# Side-chain edits in a minibinder against a Chryseobacterium CdiI protein

The target was a CdiI immunity protein domain-containing protein from Chryseobacterium.

Target sequence: METQITEVNRIIDTYLNFEFLSAIDEGQYKETVIEFFKNMDQLKARGLDKNDEFIRFINEIYYDRSEKFEEHPVYEERIQTVFSEITEYCSPPYFWTTPLEVYLKNKWGLLVNDDI

Starting binder sequence: MSEQDLRDIWVQLRFIIVMMKKMAKEGASIDDAIGKARKDLDDALDFMKDKLSDEDYEILEKKLNELKENLEKYDSIDDIADAVKETLEEILSQ

Folding the sequences together gives this model.
């Protein structure tokens, strides 16, 4: 299986699953955001884009997970924030049209360079 | 409308509701919230246009345009979020 949607699903399951994303503190969440977008950027470089098939796939996952939201508002906020970025229900800068390091710095205040 | 179409509409309007609530918590201006809501409602319509029959799209378009026309009448961002939620419930009850 080499479809990019399957790889997106794997990345979401790894970094944005309920048990992990609802349990981590804010520092760990910021690190998770970096790793999530690093993985998505690799797919972006290989031709993944924000087309209708992708958006419908994200909608399906969001809808399926929405039963958790009522009792888990931190999970809801975190998943909604990330999903709004990859579907572009968000303000600029946009993940899909911005180099990764610039996107993370300007949208999230996050640095991927850890030379220090 | 198909069940998948209703799910898509639900998710897209839910994104708007949650963003409005976030903007309210962060003290955003109501003018910024109105502009954001208007853009996101237009994006939802654009996404759904080629997925709905002409008749279903006309229903959605009418509901979302009525919401857009009323945005400037709301006194708070939380009222905008409530209006989006009410519009969503009306669409789902069709």
């Amino acid at each position: 299986m080499e479809t990019q949607i399957t790889e997106v699903n794997r990345i979401i399951d790894t970094y944005l699953n309920f048990e992990f994303l609802s349990a981590i503190d804010e520092g760990q969440y910021k690190e998770t955001v970096i790793e999530f977008f690093k993985n998505m950027d690799q797919l972006k470089a290989r031709g993944l884009d924000k087309n209708d098939e992708f958006i419908r796939f994200i909608n399906e996952i969001y809808y399926d997970r929405s039963e958790k939201f009522e009792e888990h508002p931190v999970y809801e906020e975190r998943i909604q924030t990330v999903f709004s970025e990859i579907t572009e229900y968000c303000s600029p800068p946009y993940f899909w049209t911005t180099p990764l390091e610039v996107y993370l710095k300007n949208k999230w205040g996050l640095l991927v360079n850890d030379d220090i | 409308m198909s069940e998948q179409d209703l799910r898509d509409i639900w998710v897209q309007l839910r994104f708007i509701i949650v963003m409005m609530k976030k903007m309210a918590k962060e003290g955003a201006s109501i003018d910024d919230a109105i502009g954001k809501a208007r853009k996101d409602l237009d994006d939802a319509l654009d996404f759904m246009k080629d997925k709905l029959s002409d008749e279903d799209y006309e229903i959605l378009e009418k509901k979302l345009n009525e919401l857009k026309e009323n945005l400037e009448k709301y006194d708070s961002i939380d009222d905008i979020a409530d209006a989006v939620k009410e519009t969503l419930e009306e669409i789902l009850s069709q």

All structures and outcomes were computed predictions, and nothing was measured in the laboratory.

## Arg7→His/Gln12→Asn/Lys51→Ala

With the starting design as the baseline, the predicted binding outcome for Arg7→His/Gln12→Asn/Lys51→Ala was a loss. In the binder's first helix, His7 still lay against target Tyr63 but lacked arginine's salt bridge to Glu60, while Asn12 kept only the hydrogen bond to target Tyr89. In a binder loop, Ala51 gave up a salt bridge to target Asp52 and contact with Arg56. Losing these charge pairs may have contributed.

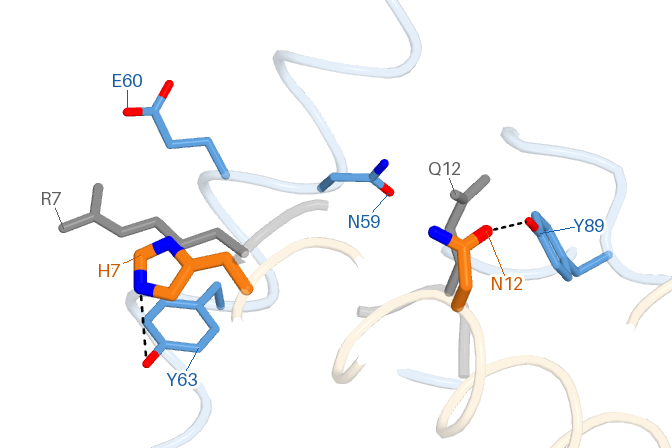
Arg7→His/Gln12→Asn beside target Asn59, Glu60, Tyr63 and Tyr89, with old side chains in gray, new ones in orange and target residues in blue. Throughout, dashed lines are the polar contacts of just the one model drawn; the description keeps to bonds found in a majority of the models.

## Gln4→Tyr/Lys22→Phe/Phe47→Met

Gln4→Tyr/Lys22→Phe/Phe47→Met was likely a large setback. In the baseline, Gln4 rested on target Arg56, Lys22 had no stable partner, and Phe47, in the second helix, covered target Asp52 and Ile55. The mutant could not be placed reliably on the target, so the damage could not be traced to one edit.

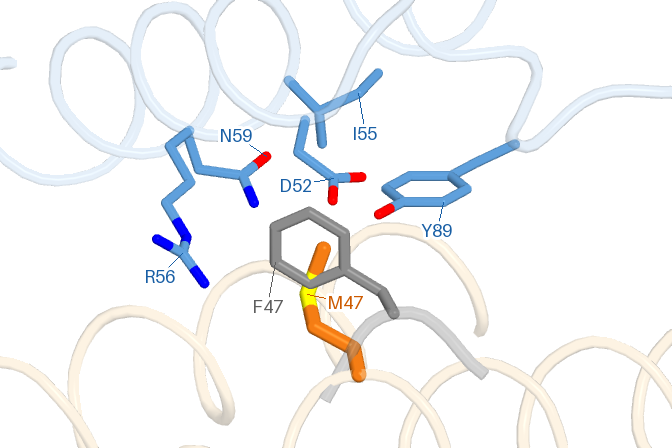
Phe47→Met near target Asp52, Ile55 and Arg56.

## Val11→Phe

The binder was altered by Val11→Phe, and its predicted grip on the target loosened greatly. Val11 had nestled against target Asn59, Tyr62 and Tyr63. No dependable arrangement emerged for the mutant, which suggested that an aromatic ring was too bulky where the first helix approached the target so closely.

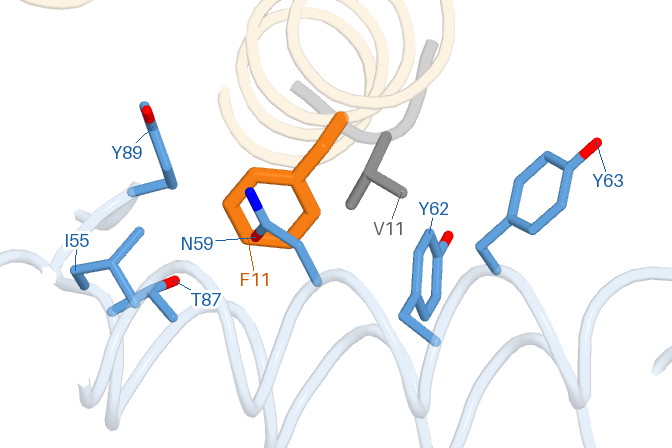
Val11→Phe near target Asn59, Tyr62 and Tyr63.

## Phe15→Trp/Asp40→Glu/Lys51→Met

With Phe15→Trp/Asp40→Glu/Lys51→Met, the complex was expected to form about as readily as before, and the baseline was retained. Trp15 preserved phenylalanine's contacts with target Tyr62, Phe83 and Tyr89, traded Gln80 for Ser84, and hydrogen-bonded to Asn59. Glu40 drew back from target Tyr89, while Met51 lost the salt bridge to target Asp52. Binder Gln4 and Asp5 also left target Arg56, so gains and losses may have cancelled.

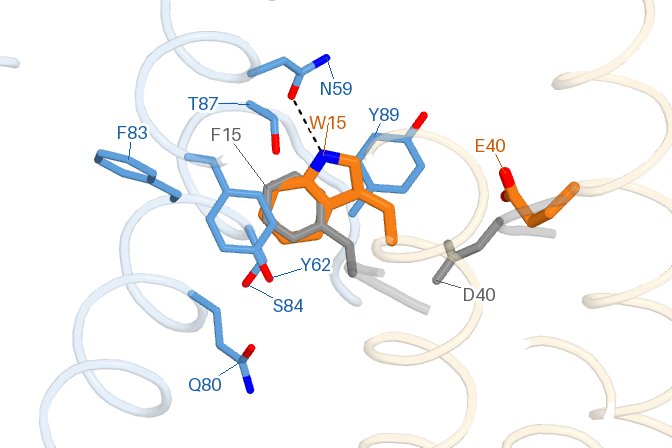
Phe15→Trp/Asp40→Glu among target Asn59, Tyr62, Phe83 and Tyr89.

## Lys22→Arg/Phe47→Tyr

Relative to the baseline, Lys22→Arg/Phe47→Tyr produced a loss in computed binding. Arg22 gained a hydrogen bond to target Thr81, but Tyr47 only grazed target Ile55 and Asn59, where phenylalanine had sat firmly on Asp52 and Ile55. The added hydroxyl may have fitted poorly beside the nonpolar isoleucine, although neither edit was tested alone.

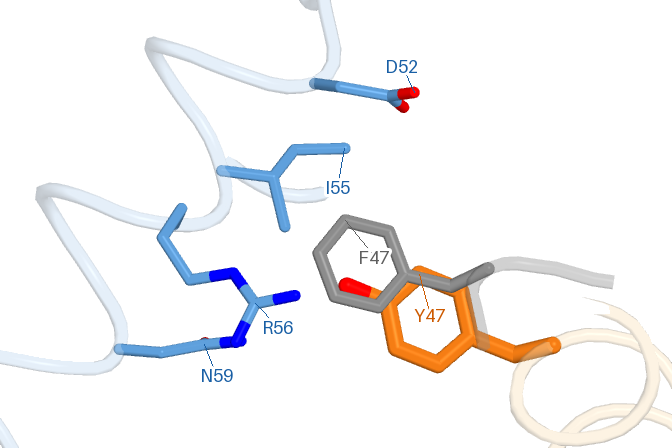
Phe47→Tyr near target Asp52, Ile55 and Asn59.

## Asp43→Lys

Asp43→Lys was likely a large improvement, and the mutant became the baseline. In the second helix, Asp43 had scarcely reached target Tyr89. Lys43 lay against that ring and hydrogen-bonded to the backbone of Glu88 and Cys90 in the same target loop. Its length and amino group, which can donate bonds to backbone carbonyls, plausibly explained the gain. Elsewhere, binder Lys25 paired with target Glu77, and binder Trp10 reached target Phe69.

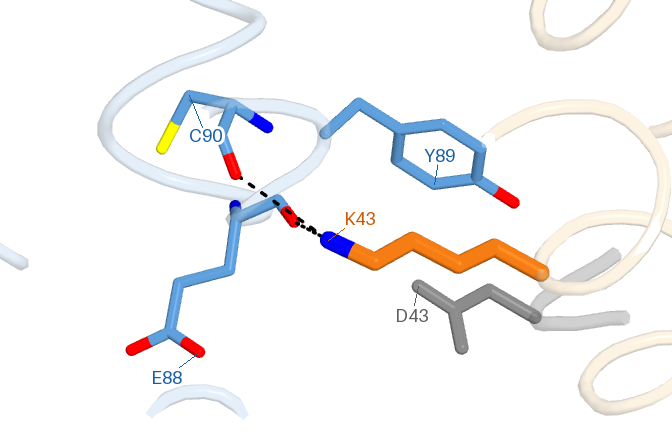
Asp43→Lys beside target Glu88, Tyr89 and Cys90.

## Asp8→Pro/Phe47→Met

Asp8→Pro/Phe47→Met greatly weakened the binder's modelled grip and left its position uncertain. Asp8 had formed a salt bridge with target Arg56 and a hydrogen bond with Asn59, while Phe47 had rested on target Ile55. Proline could supply neither polar interaction and tends to distort helices. However, Met47 had also appeared in an earlier mutant that fared badly, so either edit could have been responsible.

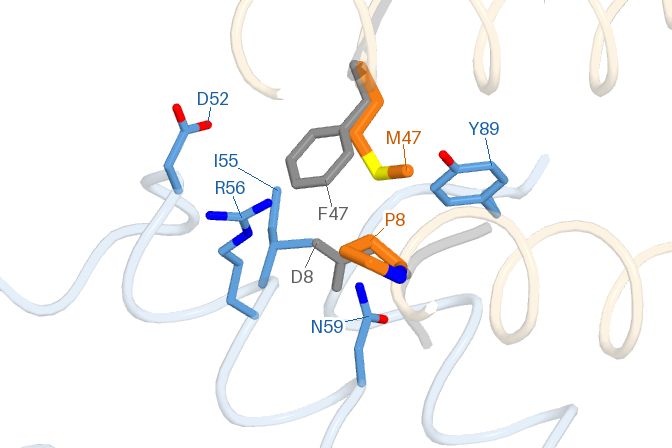
Asp8→Pro/Phe47→Met near target Ile55, Arg56 and Asn59, with the mutant laid onto the earlier design's pose.

## Lys22→Gln/Lys36→Glu

After Lys22→Gln/Lys36→Glu, the complex was predicted to form more readily, and both edits were carried forward. Lys22 had only brushed target Glu77 and Thr81, and Gln22 made no lasting contact. In the second helix, Glu36 replaced a glancing approach to the target loop with packing against Cys90 and a hydrogen bond to its backbone. Binder Lys39 bonded to that backbone too, so a firmer hold on the loop was a plausible explanation.

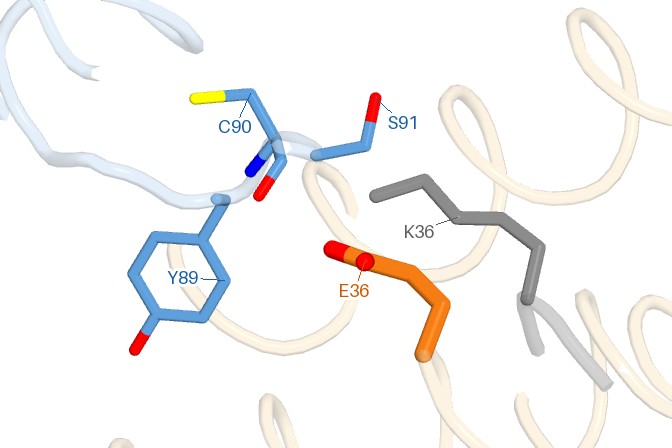
Lys36→Glu beside target Tyr89, Cys90 and Ser91.

## Trp10→Tyr/Phe15→Met

For Trp10→Tyr/Phe15→Met, the computed binding outcome against the new baseline was a loss. Trp10 had spanned target Tyr62, Tyr63 and Ser66, whereas the smaller Tyr10 reached only Tyr63. Met15 retained target Tyr62, Phe83 and Tyr89 but lost Gln80 and Thr87. Both edits reduced packing, and their separate costs were unresolved.

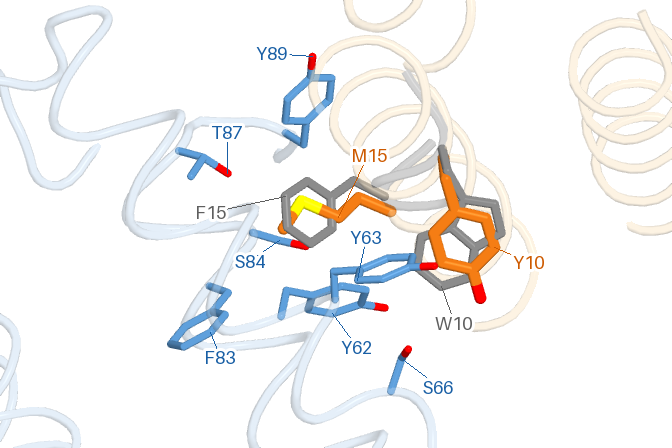
Trp10→Tyr/Phe15→Met among target Tyr62, Tyr63, Ser66, Phe83 and Tyr89.

## Arg14→Asn/Phe15→Tyr/Phe47→Glu

Arg14→Asn/Phe15→Tyr/Phe47→Glu was likely a severe setback. Asn14 still touched target Tyr62 but lost arginine's hydrogen bond to it and the salt bridge to Glu76. Tyr15 hydrogen-bonded to target Asn59 and Thr87 while leaving Gln80 and Phe83. Glu47 abandoned target Asp52, Ile55 and Arg56, perhaps repelled by the aspartate. Binder Asp5 and Asp8 also lost their salt bridges to target Arg56, so the disruption was widespread.

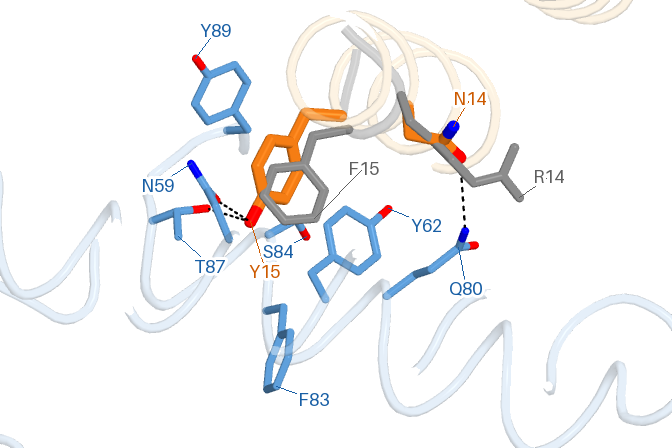
Arg14→Asn/Phe15→Tyr among target Asn59, Tyr62, Phe83 and Thr87.

## Arg7→Phe/Lys43→Asn

The binder underwent Arg7→Phe/Lys43→Asn, and its predicted hold slackened sharply. Arg7 had leaned on target Tyr63, while Lys43 had bonded to the backbone of target Thr87 and lain against Glu88 and Tyr89. Asparagine may have been too short to replace the lysine, but the mutant's placement was too uncertain to confirm this or to exclude an effect of Phe7.

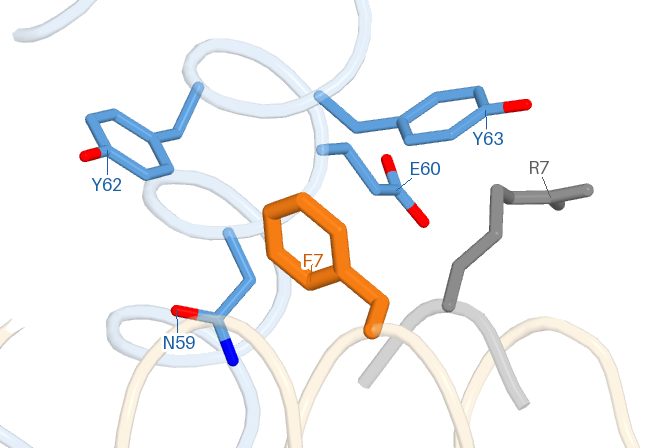
Arg7→Phe near target Glu60 and Tyr63.

## Arg7→Trp/Phe15→Ile

With Arg7→Trp/Phe15→Ile, the complex was expected to form far less readily. The edits replaced the flexible arginine beside target Tyr63 and the ring lying among target Tyr62, Gln80, Phe83, Thr87 and Tyr89. No trustworthy bound structure was obtained. A bulky ring at position 7 or a short, branched side chain at position 15 might each have spoiled the fit.

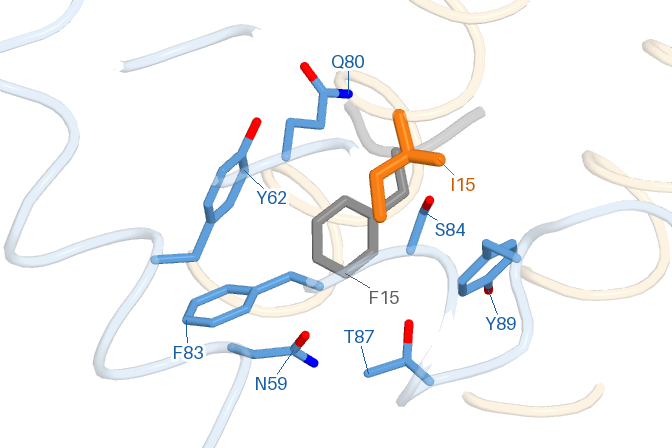
Phe15→Ile among target Tyr62, Gln80, Phe83, Thr87 and Tyr89.

## Asp8→Tyr/Arg14→Leu

Compared with the baseline, Asp8→Tyr/Arg14→Leu gave a large loss in predicted binding. Tyr8 lay against target Arg56 and Asn59 and hydrogen-bonded to Glu60, but lacked aspartate's salt bridge and its bond to Asn59. Leu14 kept contact with target Tyr62 while losing the hydrogen bond to it and the pairing with Glu76. Neutral packing apparently could not replace the complementary charges along this helix.

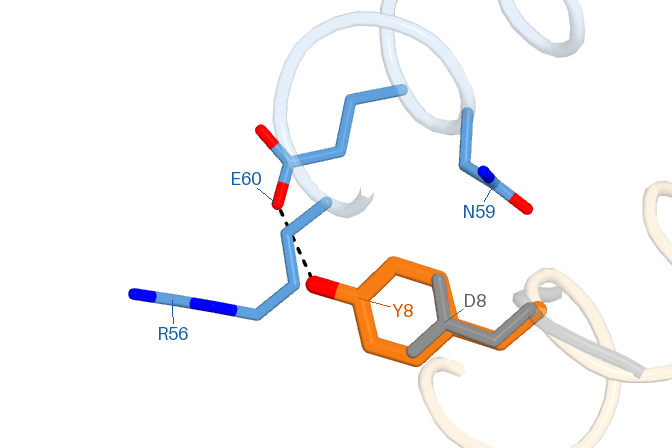
Asp8→Tyr beside target Arg56, Asn59 and Glu60.

## Arg14→Phe/Ile16→Leu/Asp50→Lys

Arg14→Phe/Ile16→Leu/Asp50→Lys was likely a major setback. Phe14 rested on target Tyr62 without arginine's polar interactions, and Leu16 largely withdrew from target Tyr89, which isoleucine had contacted. In the binder loop, Lys50 turned a like-charge encounter with target Asp52 into a salt bridge, yet this did not rescue the mutant. As in the other Arg14 mutants, losing the pairing with target Glu76 was a possible cause.

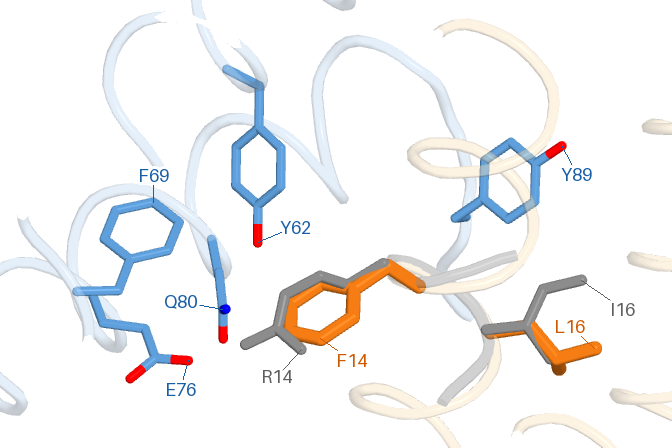
Arg14→Phe/Ile16→Leu near target Tyr62, Glu76 and Tyr89.

## Gln12→Phe/Glu36→Val/Asp50→Tyr

The edits Gln12→Phe/Glu36→Val/Asp50→Tyr loosened the binder's computed grip. Phe12 lay against target Tyr89 as glutamine had, and Tyr50 removed the like charge near target Asp52 without finding a partner. Val36 lost both the packing and the backbone hydrogen bond at target Cys90, and binder Lys39 let go of that backbone as well. A weaker attachment to this loop may have accounted for the decline.

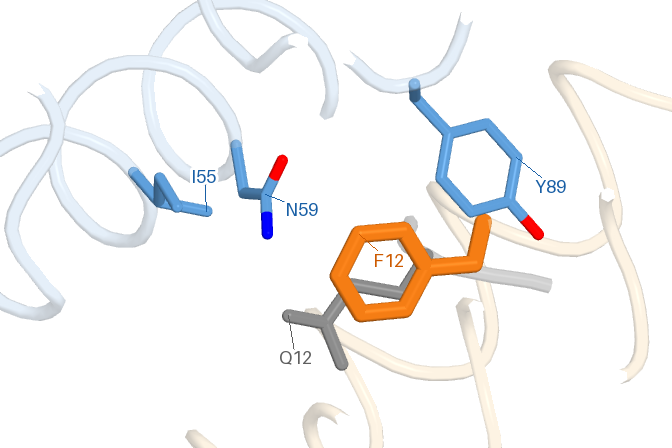
Gln12→Phe near target Ile55, Asn59 and Tyr89.

## Phe15→Lys/Lys39→Arg

After Phe15→Lys/Lys39→Arg, the complex was predicted to form much less readily. Lys15 hydrogen-bonded to target Thr87 and stayed against Gln80 and Tyr89, but lost Tyr62 and Phe83. Arg39 failed to keep lysine's bond to the backbone of target Cys90. Placing a charge in a largely aromatic pocket was probably costly, although that edit was not isolated.

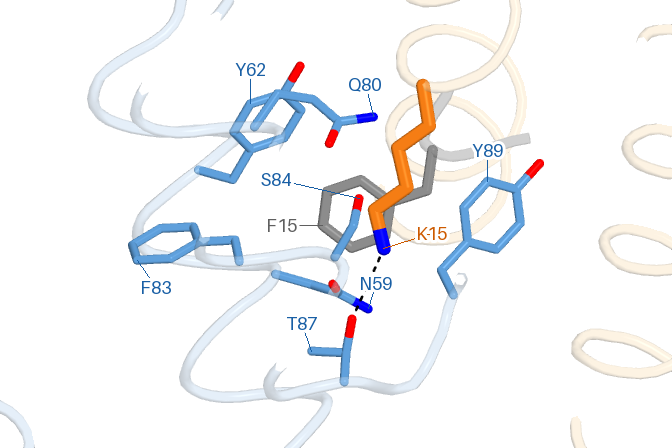
Phe15→Lys among target Tyr62, Gln80, Phe83, Thr87 and Tyr89.

## Gln12→Asn/Lys25→Val/Lys43→Pro

The predicted binding outcome for Gln12→Asn/Lys25→Val/Lys43→Pro was a loss against the baseline. Asn12 added a hydrogen bond to target Tyr89, but Val25 forfeited the salt bridge to target Glu77. Pro43 still touched target Tyr89 while losing Glu88 and the bond to the Thr87 backbone. New contacts between binder Glu36 and target Ser91 apparently did not make up for the two lysines.

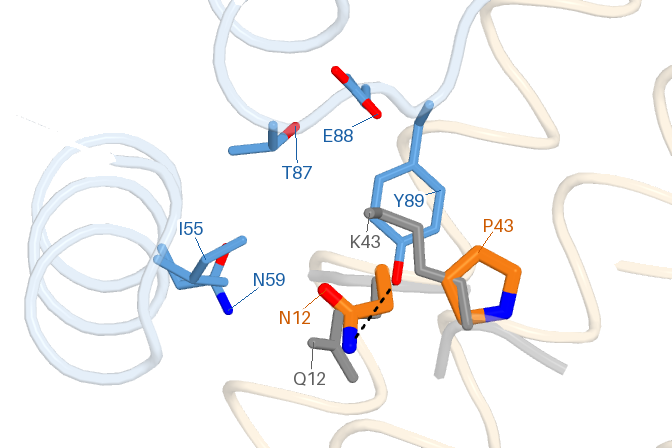
Gln12→Asn/Lys43→Pro near target Thr87, Glu88 and Tyr89.

## Val11→Ala/Phe15→Met/Met19→Lys

Val11→Ala/Phe15→Met/Met19→Lys was likely an improvement, and all three edits entered the baseline. Ala11 kept only target Asn59, releasing Tyr62 and Tyr63. Met15 retained phenylalanine's partners except target Gln80, which now hydrogen-bonded to binder Arg14. Lys19 reached target Tyr89 as well as Cys90, which methionine had already touched. Smaller or more flexible side chains may have let the helix settle better. Because Met15 had earlier accompanied a loss, the gain could not be credited to it alone.

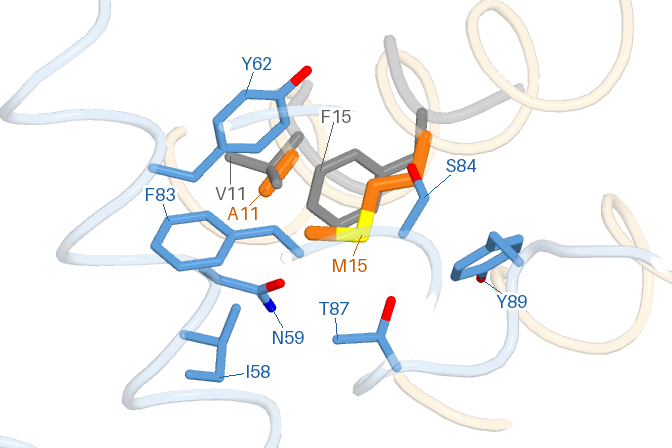
Val11→Ala/Phe15→Met among target Asn59, Tyr62, Phe83, Thr87 and Tyr89.

## Asp8→Glu

The binder was altered by Asp8→Glu, which greatly loosened its predicted grip, and the edit was discarded. Glu8 preserved both the salt bridge to target Arg56 and the hydrogen bond to Asn59, so its own contacts did not explain the result. However, binder Gln4 and Asp5 both lost hold of target Arg56. The extra methylene may have disturbed the shared arrangement around that arginine.

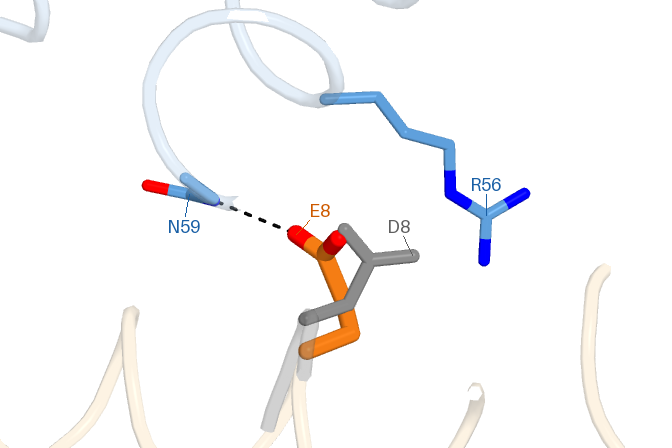
Asp8→Glu beside target Arg56 and Asn59.

## The resulting design and the target's preferences

The best design carried Val11→Ala/Phe15→Met/Met19→Lys/Lys22→Gln/Lys36→Glu/Asp43→Lys. It was predicted to bind far better than the starting design, with a confidently modelled interface.

Final binder sequence: MSEQDLRDIWAQLRMIIVKMKQMAKEGASIDDAIGEARKDLDKALDFMKDKLSDEDYEILEKKLNELKENLEKYDSIDDIADAVKETLEEILSQ

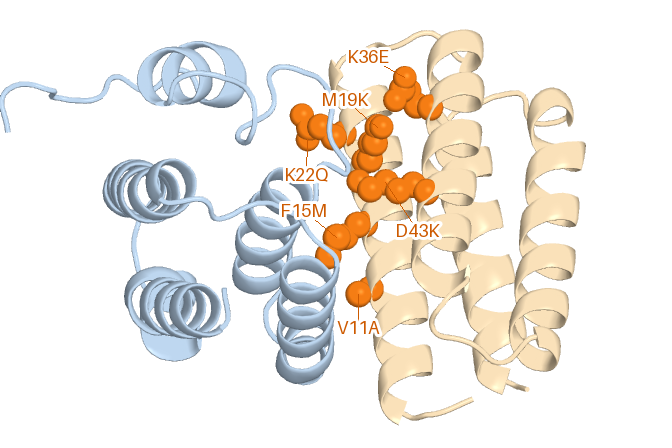
The whole final complex, with the target in pale blue, the binder in pale orange and side chains that differ from the start as orange spheres.

The predictions favored a first helix with a close fit at its center and complementary charges on either side. Single edits gave the firmest evidence: binder position 8 needed the short aspartate facing target Arg56 and Asn59, and position 11 accommodated valine or alanine but not phenylalanine. In the second helix, lysine at position 43 was much preferred to aspartate, apparently because it could reach the target backbone around Glu88 while lying against Tyr89.

Combined edits supported more tentative preferences. Binder position 14 favored arginine, pairing with target Glu76, and position 10 favored a broad tryptophan over target Tyr62, Tyr63 and Ser66. Binder position 15 accepted phenylalanine, tryptophan or, in suitable company, methionine, all of which reached target Tyr62, Phe83 and Tyr89. Phenylalanine at binder position 47 suited the patch around target Ile55. Glu36 and Lys19 each arrived with a gain and touched the target's Cys90 loop, though Glu36 made no steady contact in the final model.

The predictions argued against bulk at binder position 11, a longer acid at position 8 and, less certainly, charge at positions 15 and 47, aromatic rings at position 7 and proline in the helices. New hydrogen bonds or salt bridges did not rescue mutants that gave up the pairings with target Arg56 or Glu76.